The starting design is a 72-residue minibinder that lays its third strand along a strand of its target, a WxL domain-containing protein from Enterococcus.

Target sequence: MISKKSIIGALGVLTALSIGATVQADDTTGVVEYTSGGIVFDPDKGGSDPNTQLPTNLDFGAHEIQTENAETWVATTDGTGLPGDGSTLQRGAVAVSDNRGQANSSWAIKVRQATQFTAGDSTLDGAVLTVDTGTLTNNLSSPPTGTSDIANGELDFAAINNEYAFLTANAGEGIGETSMPLEQFTLSIPANTEKQSATYQTTLVWTISSAPTTP

Starting binder: MDELEQLIFDTFLETVKDLGYSESDIDEYELEQISKNQVVLPGFVKNPDSDDPDDGVDIIVMSVAPNYGKDQ

Co-folded model of the target and the binder:
Amino acid sequence: MISKKSIIGALGVLTALSIGATVQADDTTGVVEYTSGGIVFDPDKGGSDPNTQLPTNLDFGAHEIQTENAETWVATTDGTGLPGDGSTLQRGAVAVSDNRGQANSSWAIKVRQATQFTAGDSTLDGAVLTVDTGTLTNNLSSPPTGTSDIANGELDFAAINNEYAFLTANAGEGIGETSMPLEQFTLSIPANTEKQSATYQTTLVWTISSAPTTP
Amino acid sequence: MDELEQLIFDTFLETVKDLGYSESDIDEYELEQISKNQVVLPGFVKNPDSDDPDDGVDIIVMSVAPNYGKDQ
Repeated sequence: MISKKSIIGALGVLTALSIGATVQADDTTGVVEYTSGGIVFDPDKGGSDPNTQLPTNLDFGAHEIQTENAETWVATTDGTGLPGDGSTLQRGAVAVSDNRGQANSSWAIKVRQATQFTAGDSTLDGAVLTVDTGTLTNNLSSPPTGTSDIANGELDFAAINNEYAFLTANAGEGIGETSMPLEQFTLSIPANTEKQSATYQTTLVWTISSAPTTP
Repeated sequence: MDELEQLIFDTFLETVKDLGYSESDIDEYELEQISKNQVVLPGFVKNPDSDDPDDGVDIIVMSVAPNYGKDQ
């Protein structure tokens, strides 16, 4: 028996609490609460889709040494360093998930190439790495619009150890899910460049600052 | 730590210092060797003057390589 005491006790309190304020007697109150999801750079890292992540490997292939002509290689998944029909290009994305729940939050991504391509004491003097970018998206229609060194869908790492602005989300921009596809990486090496039989290395350094734009 | 891993780690530490942080401000990092020529280091430097756990700088250092000669 749902007893008179249980019904009367609960409703009696609600009725005594104020039929005039009346939120209780005839209304159902729905509540949802949200907590901060934080900010995450490269949020799909370790997932199965390479196109949604920063690439962990840029393999421009292995090539016979020649010095008479300029060379252009691309990063590929098949190890050839050749563009083919484009199906084996190493792609990726620069992506940020900003769920801090701050209406005026901001962030910036910068990138630099720390050194020239080097193997021991040998350097690929004048080599230029280029990234081609796709369409910037944001799922809340608030994409970054701030400073960027991307021009015409390209960023050239022409200056070694120079910090390039990649994406800048001004206050109130870049909230939610932001992604810029990386469509192709190209390595250009000038004619008359001496080479050793070796693997040459450089590093890319990506940074994201999420500090407020004021003070 | 091999030579490439050491280069990636040293680049990470240099980046932390260039941003104006100290090594004690490094909150986390993970050096990952994917293959012989493929090393990546994701890391986070926390702003020591902030209560916000997200206030800091994410840094990703990655290797990039072409090969010349007979082998990759």

Backbone hydrogen bonds join binder residues 58 to 68 to the target stretch from Ile208 back to Ala198, while the binder's first helix rests against target Gln201, Thr203 and Val205. All structures and outcomes here are computed predictions, not laboratory measurements. Each mutant is made from the running best and compared with it, beginning with this design. Changes are always in the binder.

Problem: What happens with Asp54 to Glu, Val61 to Glu and Tyr68 to Ser?

Solution: The mutant is predicted to bind far worse. Tyr68, on the third strand, sits among target His63, Ile65, Ile189 and Tyr200 and hydrogen bonds to target Glu71 and Trp73. Serine keeps none of this, both glutamates merely graze the target, and the binder shifts. Losing the ring probably matters, though it is not tested alone.

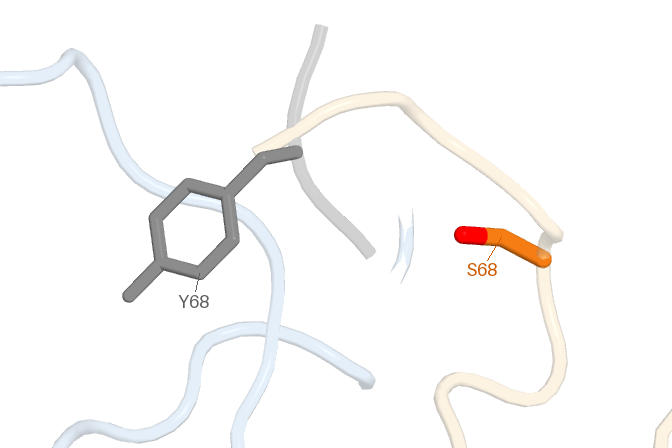
Tyr68 to Ser, with the old binder laid onto the new pose, the old side chain gray and the new orange; target residues, blue in close-ups, are too distant to draw. In every panel, a dashed line is a polar contact in that particular model; the text counts only contacts that most of the models share.

Problem: How do Leu7 to Lys, Met62 to Gln and Ala65 to Ser fare?

Solution: Together they are predicted to impair binding. The new residues add hydrogen bonds to target Thr118, Pro55, Trp206 and Leu58, but binder residues 57 to 59 lose packing against target Thr207 and Phe41. Polar groups must shed water to pair up, so their bonds may not repay that loss.

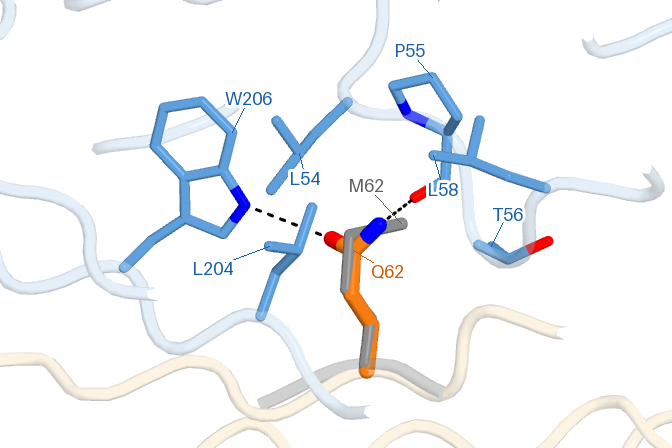
Met62 to Gln beside target Leu54, Pro55, Leu204 and Trp206.

Problem: What about Ile8 to Asn, Met62 to Gln and Lys70 to Leu?

Solution: Predicted binding is far worse. The binder cannot be placed reliably, leaving no new contacts to interpret. Ile8 in the helix and Met62 in the strand ordinarily lean on target Thr203 and Leu204, and making both polar may remove needed support.

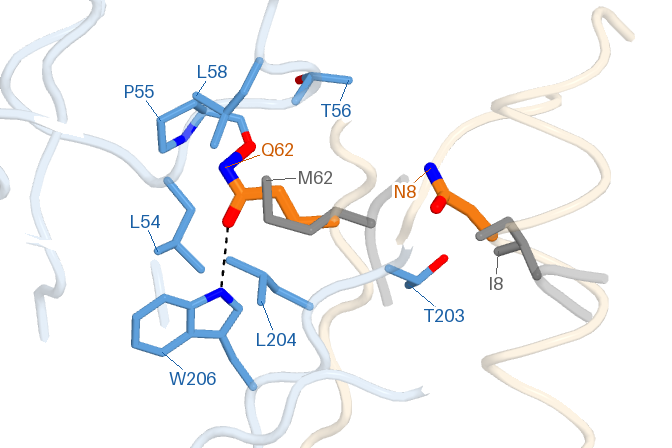
Met62 to Gln and Ile8 to Asn, with target Leu54, Thr203, Leu204 and Trp206.

Problem: What does Gly56 to Asn do alone?

Solution: It is predicted to impair binding. Glycine, early in the third strand, brushes target residues 208 to 210. Asparagine makes no lasting contact, and binder Val57 and Ile59 come off target Thr207. Glycine's backbone freedom may help seat this end of the strand.

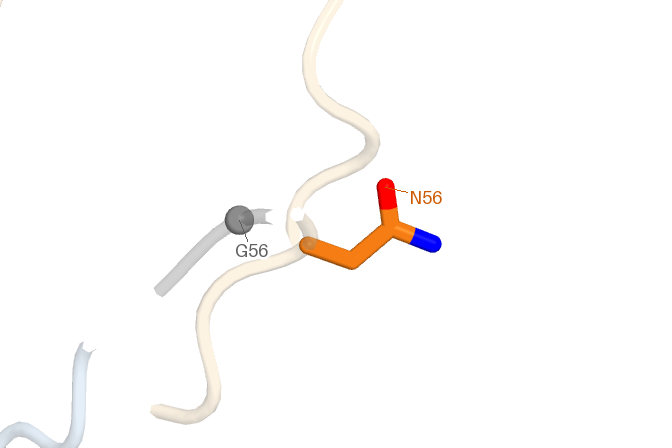
Gly56 to Asn, with no target residue near enough to draw.

Problem: Where do Thr11 to Leu, Met62 to Leu and Tyr68 to Thr lead?

Solution: This mutant is predicted to bind worse. Both leucines find packing, Leu11 against target Ala114 and Thr203, and Leu62 against target Leu54 and Trp206. But threonine only skims the tyrosine's pocket, and binder Asp54, Val57 and Val61 lose contacts. The losses seem to outweigh the gains.

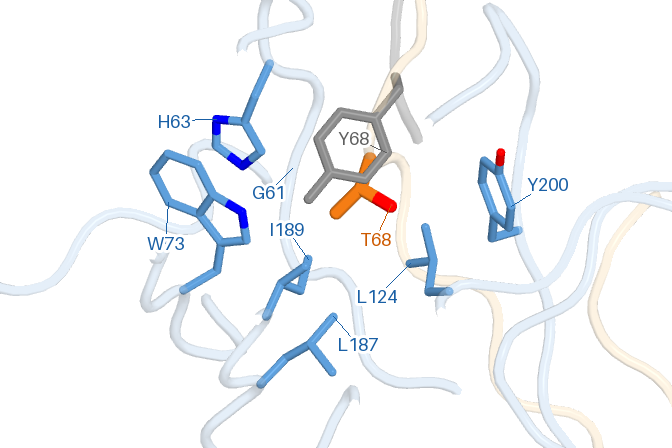
Tyr68 to Thr among target His63, Trp73, Ile189 and Tyr200.

Problem: What comes of Met62 to Gln, Ala65 to Ser and Pro66 to Ile?

Solution: Predicted binding is about the same, and the running best stays. The pose is different, however, with the strand slipping by two residues. Ile66 takes Val64's place against target Leu58, Phe60 and Phe117, Gln62 pairs with target Trp206, and Ser65 makes only glancing contact. Strand side chains alternate faces, so such a slip keeps the same face toward the target.

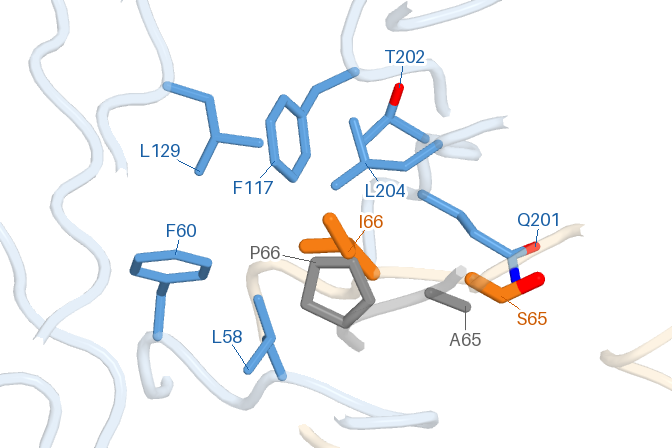
Pro66 to Ile and Ala65 to Ser near target Leu58, Phe60 and Phe117, with the old binder laid onto the new pose.

Problem: How does the binder respond to Pro42 to Glu, Ile59 to Phe and Tyr68 to Arg?

Solution: It is predicted to bind worse. Arg68 lies against target Thr199, outside the tyrosine's pocket, Phe59 has only a faint version of isoleucine's contact with target Thr207, and Glu42 finds no partner. The pose shifts, and the helix loses its hydrogen bond to target Arg112. No single change can be blamed.

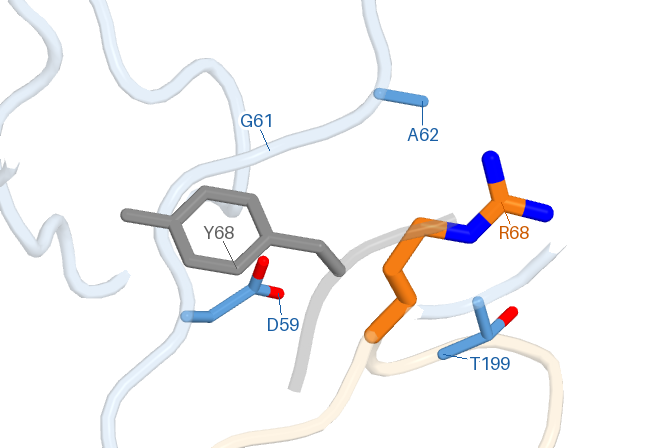
Tyr68 to Arg near target Asp59, Ala62 and Thr199, with the old binder laid onto the new pose.

Problem: What is the effect of Asp58 to Phe?

Solution: The change is predicted to impair binding. Like aspartate, phenylalanine rests against target Phe41 and Ile208 and keeps the strand's backbone bond to the latter. A ring looks suited to such greasy neighbours, and the contacts do not explain the decline.

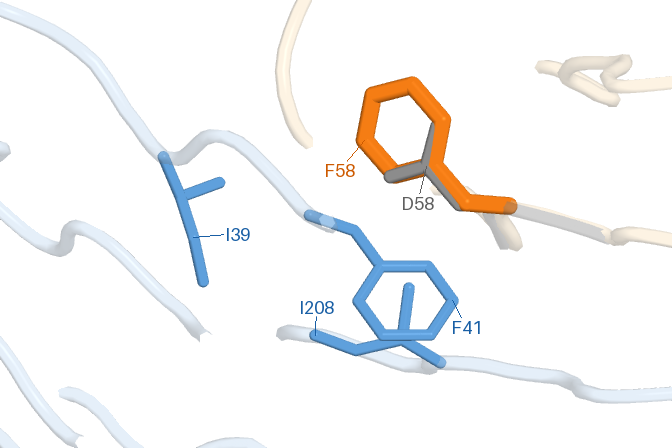
Asp58 to Phe beside target Ile39, Phe41 and Ile208.

Problem: What follows from Asp54 to Met, Tyr68 to Arg and Gly69 to Ile?

Solution: Predicted binding is essentially unchanged, and the changes are not kept. Arg68 again leaves the pocket, and Met54 lets go of target Ile39 and Ser210. In the shifted pose, though, Ile69 reaches target Tyr200 and binder Lys70 pairs with target His63, which may compensate.

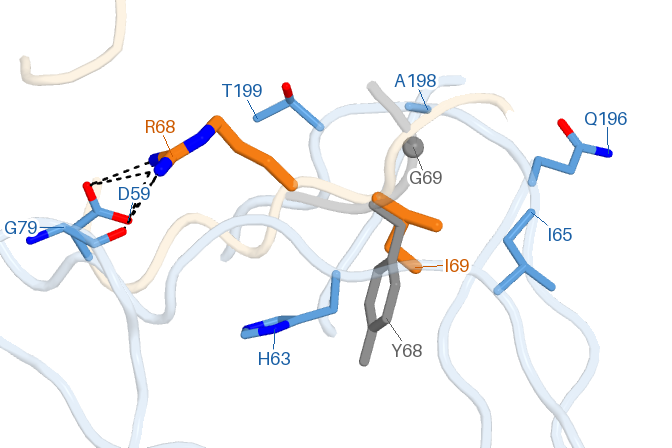
Tyr68 to Arg and Gly69 to Ile, with target His63, Ile65, Ala198 and Thr199.

Problem: How about Glu32 to Arg, Asn67 to Asp and Tyr68 to Phe?

Solution: The prediction is about level, so the running best stands. Phe68 fills much the same pocket without the hydrogen bonds to target Glu71 and Trp73, suggesting that the ring matters more than the hydroxyl. Asp67 keeps most of asparagine's contacts, and binder position 32 trades a salt bridge with target Lys45 for one with target Asp44.

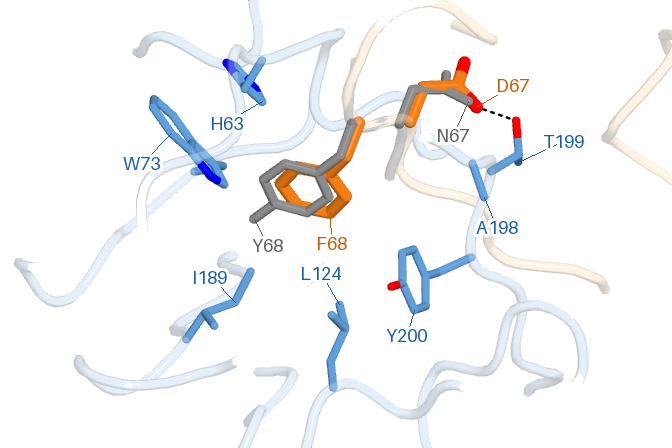
Tyr68 to Phe and Asn67 to Asp among target His63, Trp73, Thr199 and Tyr200.

Problem: What do Glu32 to Pro, Ile59 to Met and Tyr68 to Asp bring?

Solution: They are predicted to impair binding severely. Met59 still meets target Thr207, but Pro32 gives up the salt bridge and Asp68 ends up outside the pocket as the pose shifts. A small charged group probably suits that largely hydrophobic site poorly, and proline may also disturb the binder's first strand.

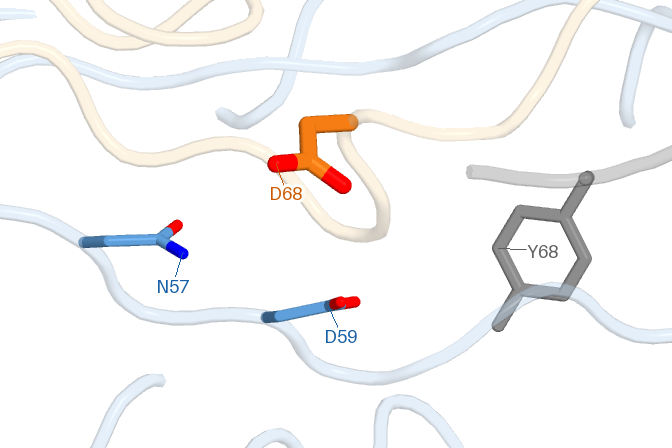
Tyr68 to Asp near target Asn57 and Asp59, with the old binder laid onto the new pose.

Problem: What results from Ile8 to Tyr, Val57 to Trp and Val61 to Met?

Solution: The mutant is predicted to bind far worse, with no trustworthy pose. The original compact side chains lie against target Thr203, Val205 and Thr207. Every replacement is larger, so crowding on that face is a plausible cause.

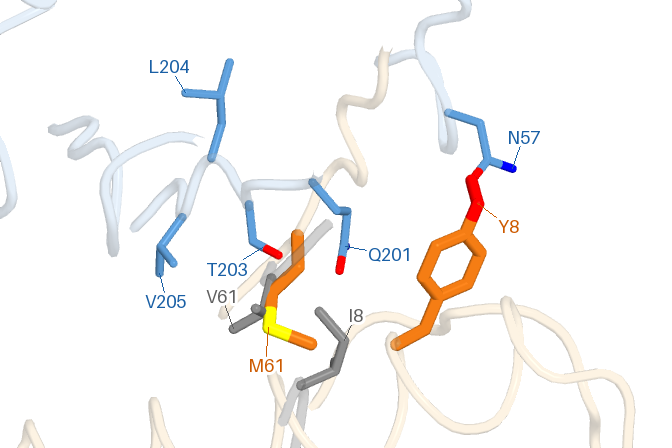
Val61 to Met and Ile8 to Tyr, with target Gln201, Thr203 and Val205.

Problem: And Leu7 to Phe, Asn37 to Gln and Ala65 to Leu?

Solution: Binding is predicted to be far worse, and the binder's placement is uncertain. Originally, Leu7 and Asn37 only brush the target, while Ala65 forms a backbone bond with target Phe60. Leucine may be too bulky there, but the changes cannot be separated.

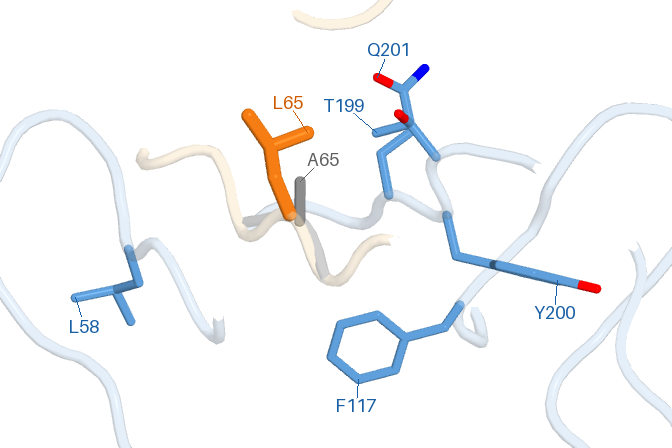
Ala65 to Leu near target Leu58, Phe117, Tyr200 and Gln201.

Problem: What does Pro42 to Arg do alone?

Solution: It is predicted to improve binding greatly, and the mutant becomes the running best. Proline, on the second strand, hardly reaches target Lys45. Arginine lies along that lysine and forms a salt bridge with target Asp42, apparently outweighing the nearby like charge. Elsewhere, binder Val40, Asp54 and Met62 gain packing against target Thr56, Arg100 and Trp206, respectively.

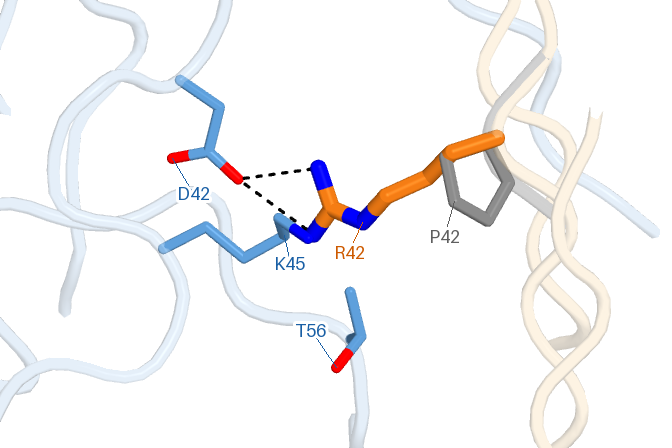
Pro42 to Arg beside target Asp42, Lys45 and Thr56.

Problem: With Arg42 in place, how do Leu4 to Gln, Ile34 to Thr and Val64 to Tyr fare?

Solution: Predicted binding hardly moves, and they are left behind. Gln4 loosens from target Gln201, and Thr34 loses target Asn57. Tyr64 keeps its strand pairing but exchanges packing against target Phe60 and Phe117 for contact with target Asn57 and a hydrogen bond to the backbone of target Pro55. Gains and losses appear to cancel.

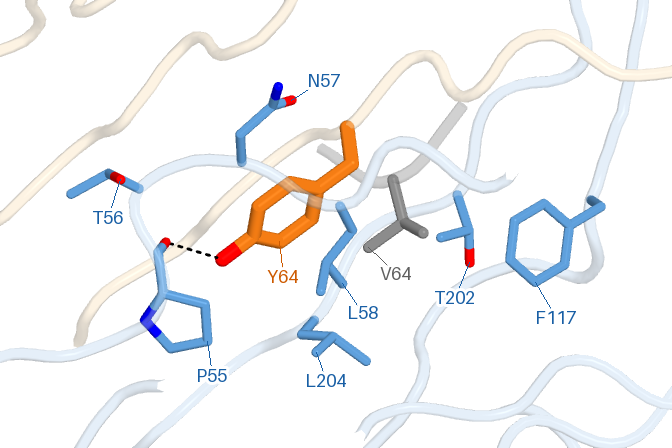
Val64 to Tyr among target Pro55, Asn57, Leu58 and Phe117.

Problem: What happens with Val57 to His, Ile60 to Leu and Gln72 to Asp?

Solution: This mutant is predicted to bind far worse. His57 trades target Thr207 for Ile208, and Leu60 trades target Phe41 for Trp206, which binder Met62 no longer touches. Binder position 72 has no stable contact either way. The strand may fit less snugly, though these modest differences do not fully explain so large a drop.

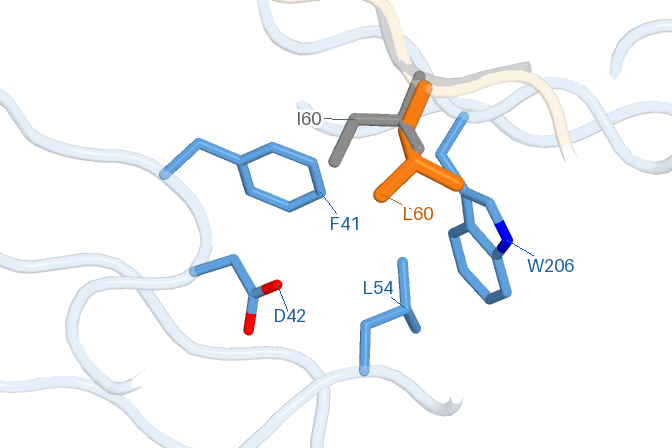
Ile60 to Leu beside target Phe41, Leu54 and Trp206.

Problem: Where do Glu28 to Ser, Ala65 to Ser and Pro66 to Ile lead?

Solution: The mutant is predicted to bind better and becomes the running best. Ile66 keeps proline's contacts with target Phe117 and Leu187 and adds target Phe60, His63 and Trp73. Ser65 makes backbone bonds to target Leu58 and Phe60, while position 28 stays off the interface. Fuller hydrophobic packing may help, but context seems to matter: the same changes at 65 and 66 brought no gain alongside Gln62 and without Arg42.

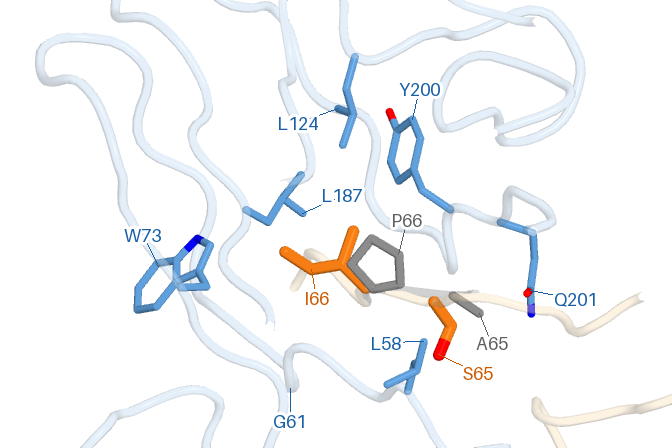
Pro66 to Ile and Ala65 to Ser, with target Leu58, Trp73, Leu187 and Tyr200.

Problem: What is the effect of Ser35 to Thr?

Solution: Predicted binding stays about the same, and the change is not kept. Either side chain on this first strand just grazes target Asn57, so the extra methyl group seems to have little to do.

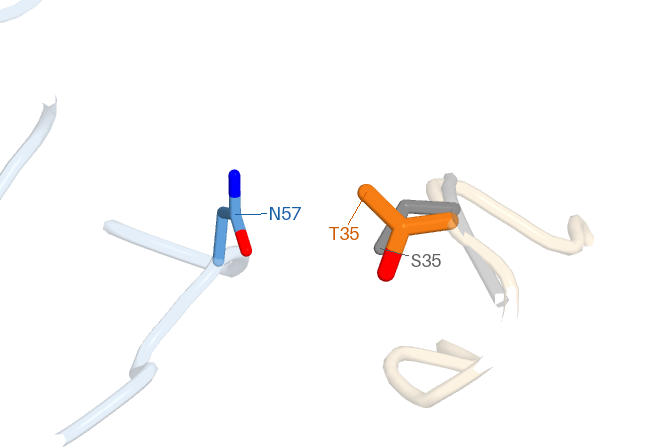
Ser35 to Thr near target Asn57.

The overall best design carries Glu28 to Ser, Pro42 to Arg, Ala65 to Ser and Pro66 to Ile. It is predicted to bind far better than the start, with a confidently modelled interface.

Final binder: MDELEQLIFDTFLETVKDLGYSESDIDSYELEQISKNQVVLRGFVKNPDSDDPDDGVDIIVMSVSINYGKDQ

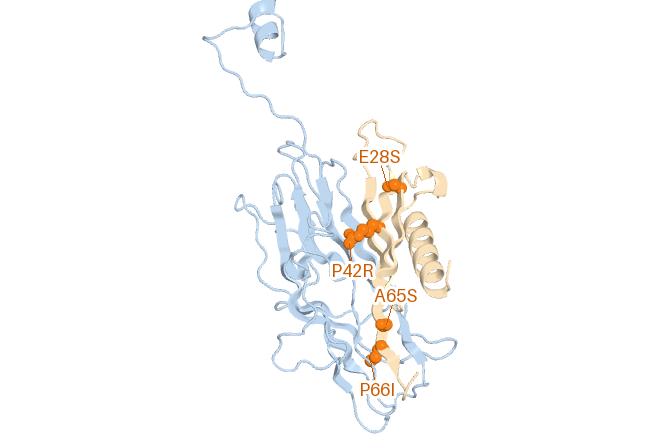
The whole final complex, with the target pale blue, the binder pale orange and the side chains that differ from the start as orange spheres.

For this target, the predictions favor a binder strand paired along target residues 198 to 208, with hydrophobic side chains at binder positions 60, 62, 64 and 66: here isoleucine, methionine, valine and isoleucine. An aromatic ring, tyrosine or phenylalanine, suits position 68, and a small residue suits 65. Compact side chains at 8, 57, 59 and 61 cover target Thr203, Val205 and Thr207. The clearest single gain comes from arginine at binder position 42, reaching target Asp42.

The predictions argue against asparagine at binder position 56 and phenylalanine at 58, each unfavorable alone. With less certainty, because the changes came in groups, they also discourage small polar residues at 68, extra bulk at 8, 57, 61 or 65, and trading the strand's packing for added hydrogen bonds.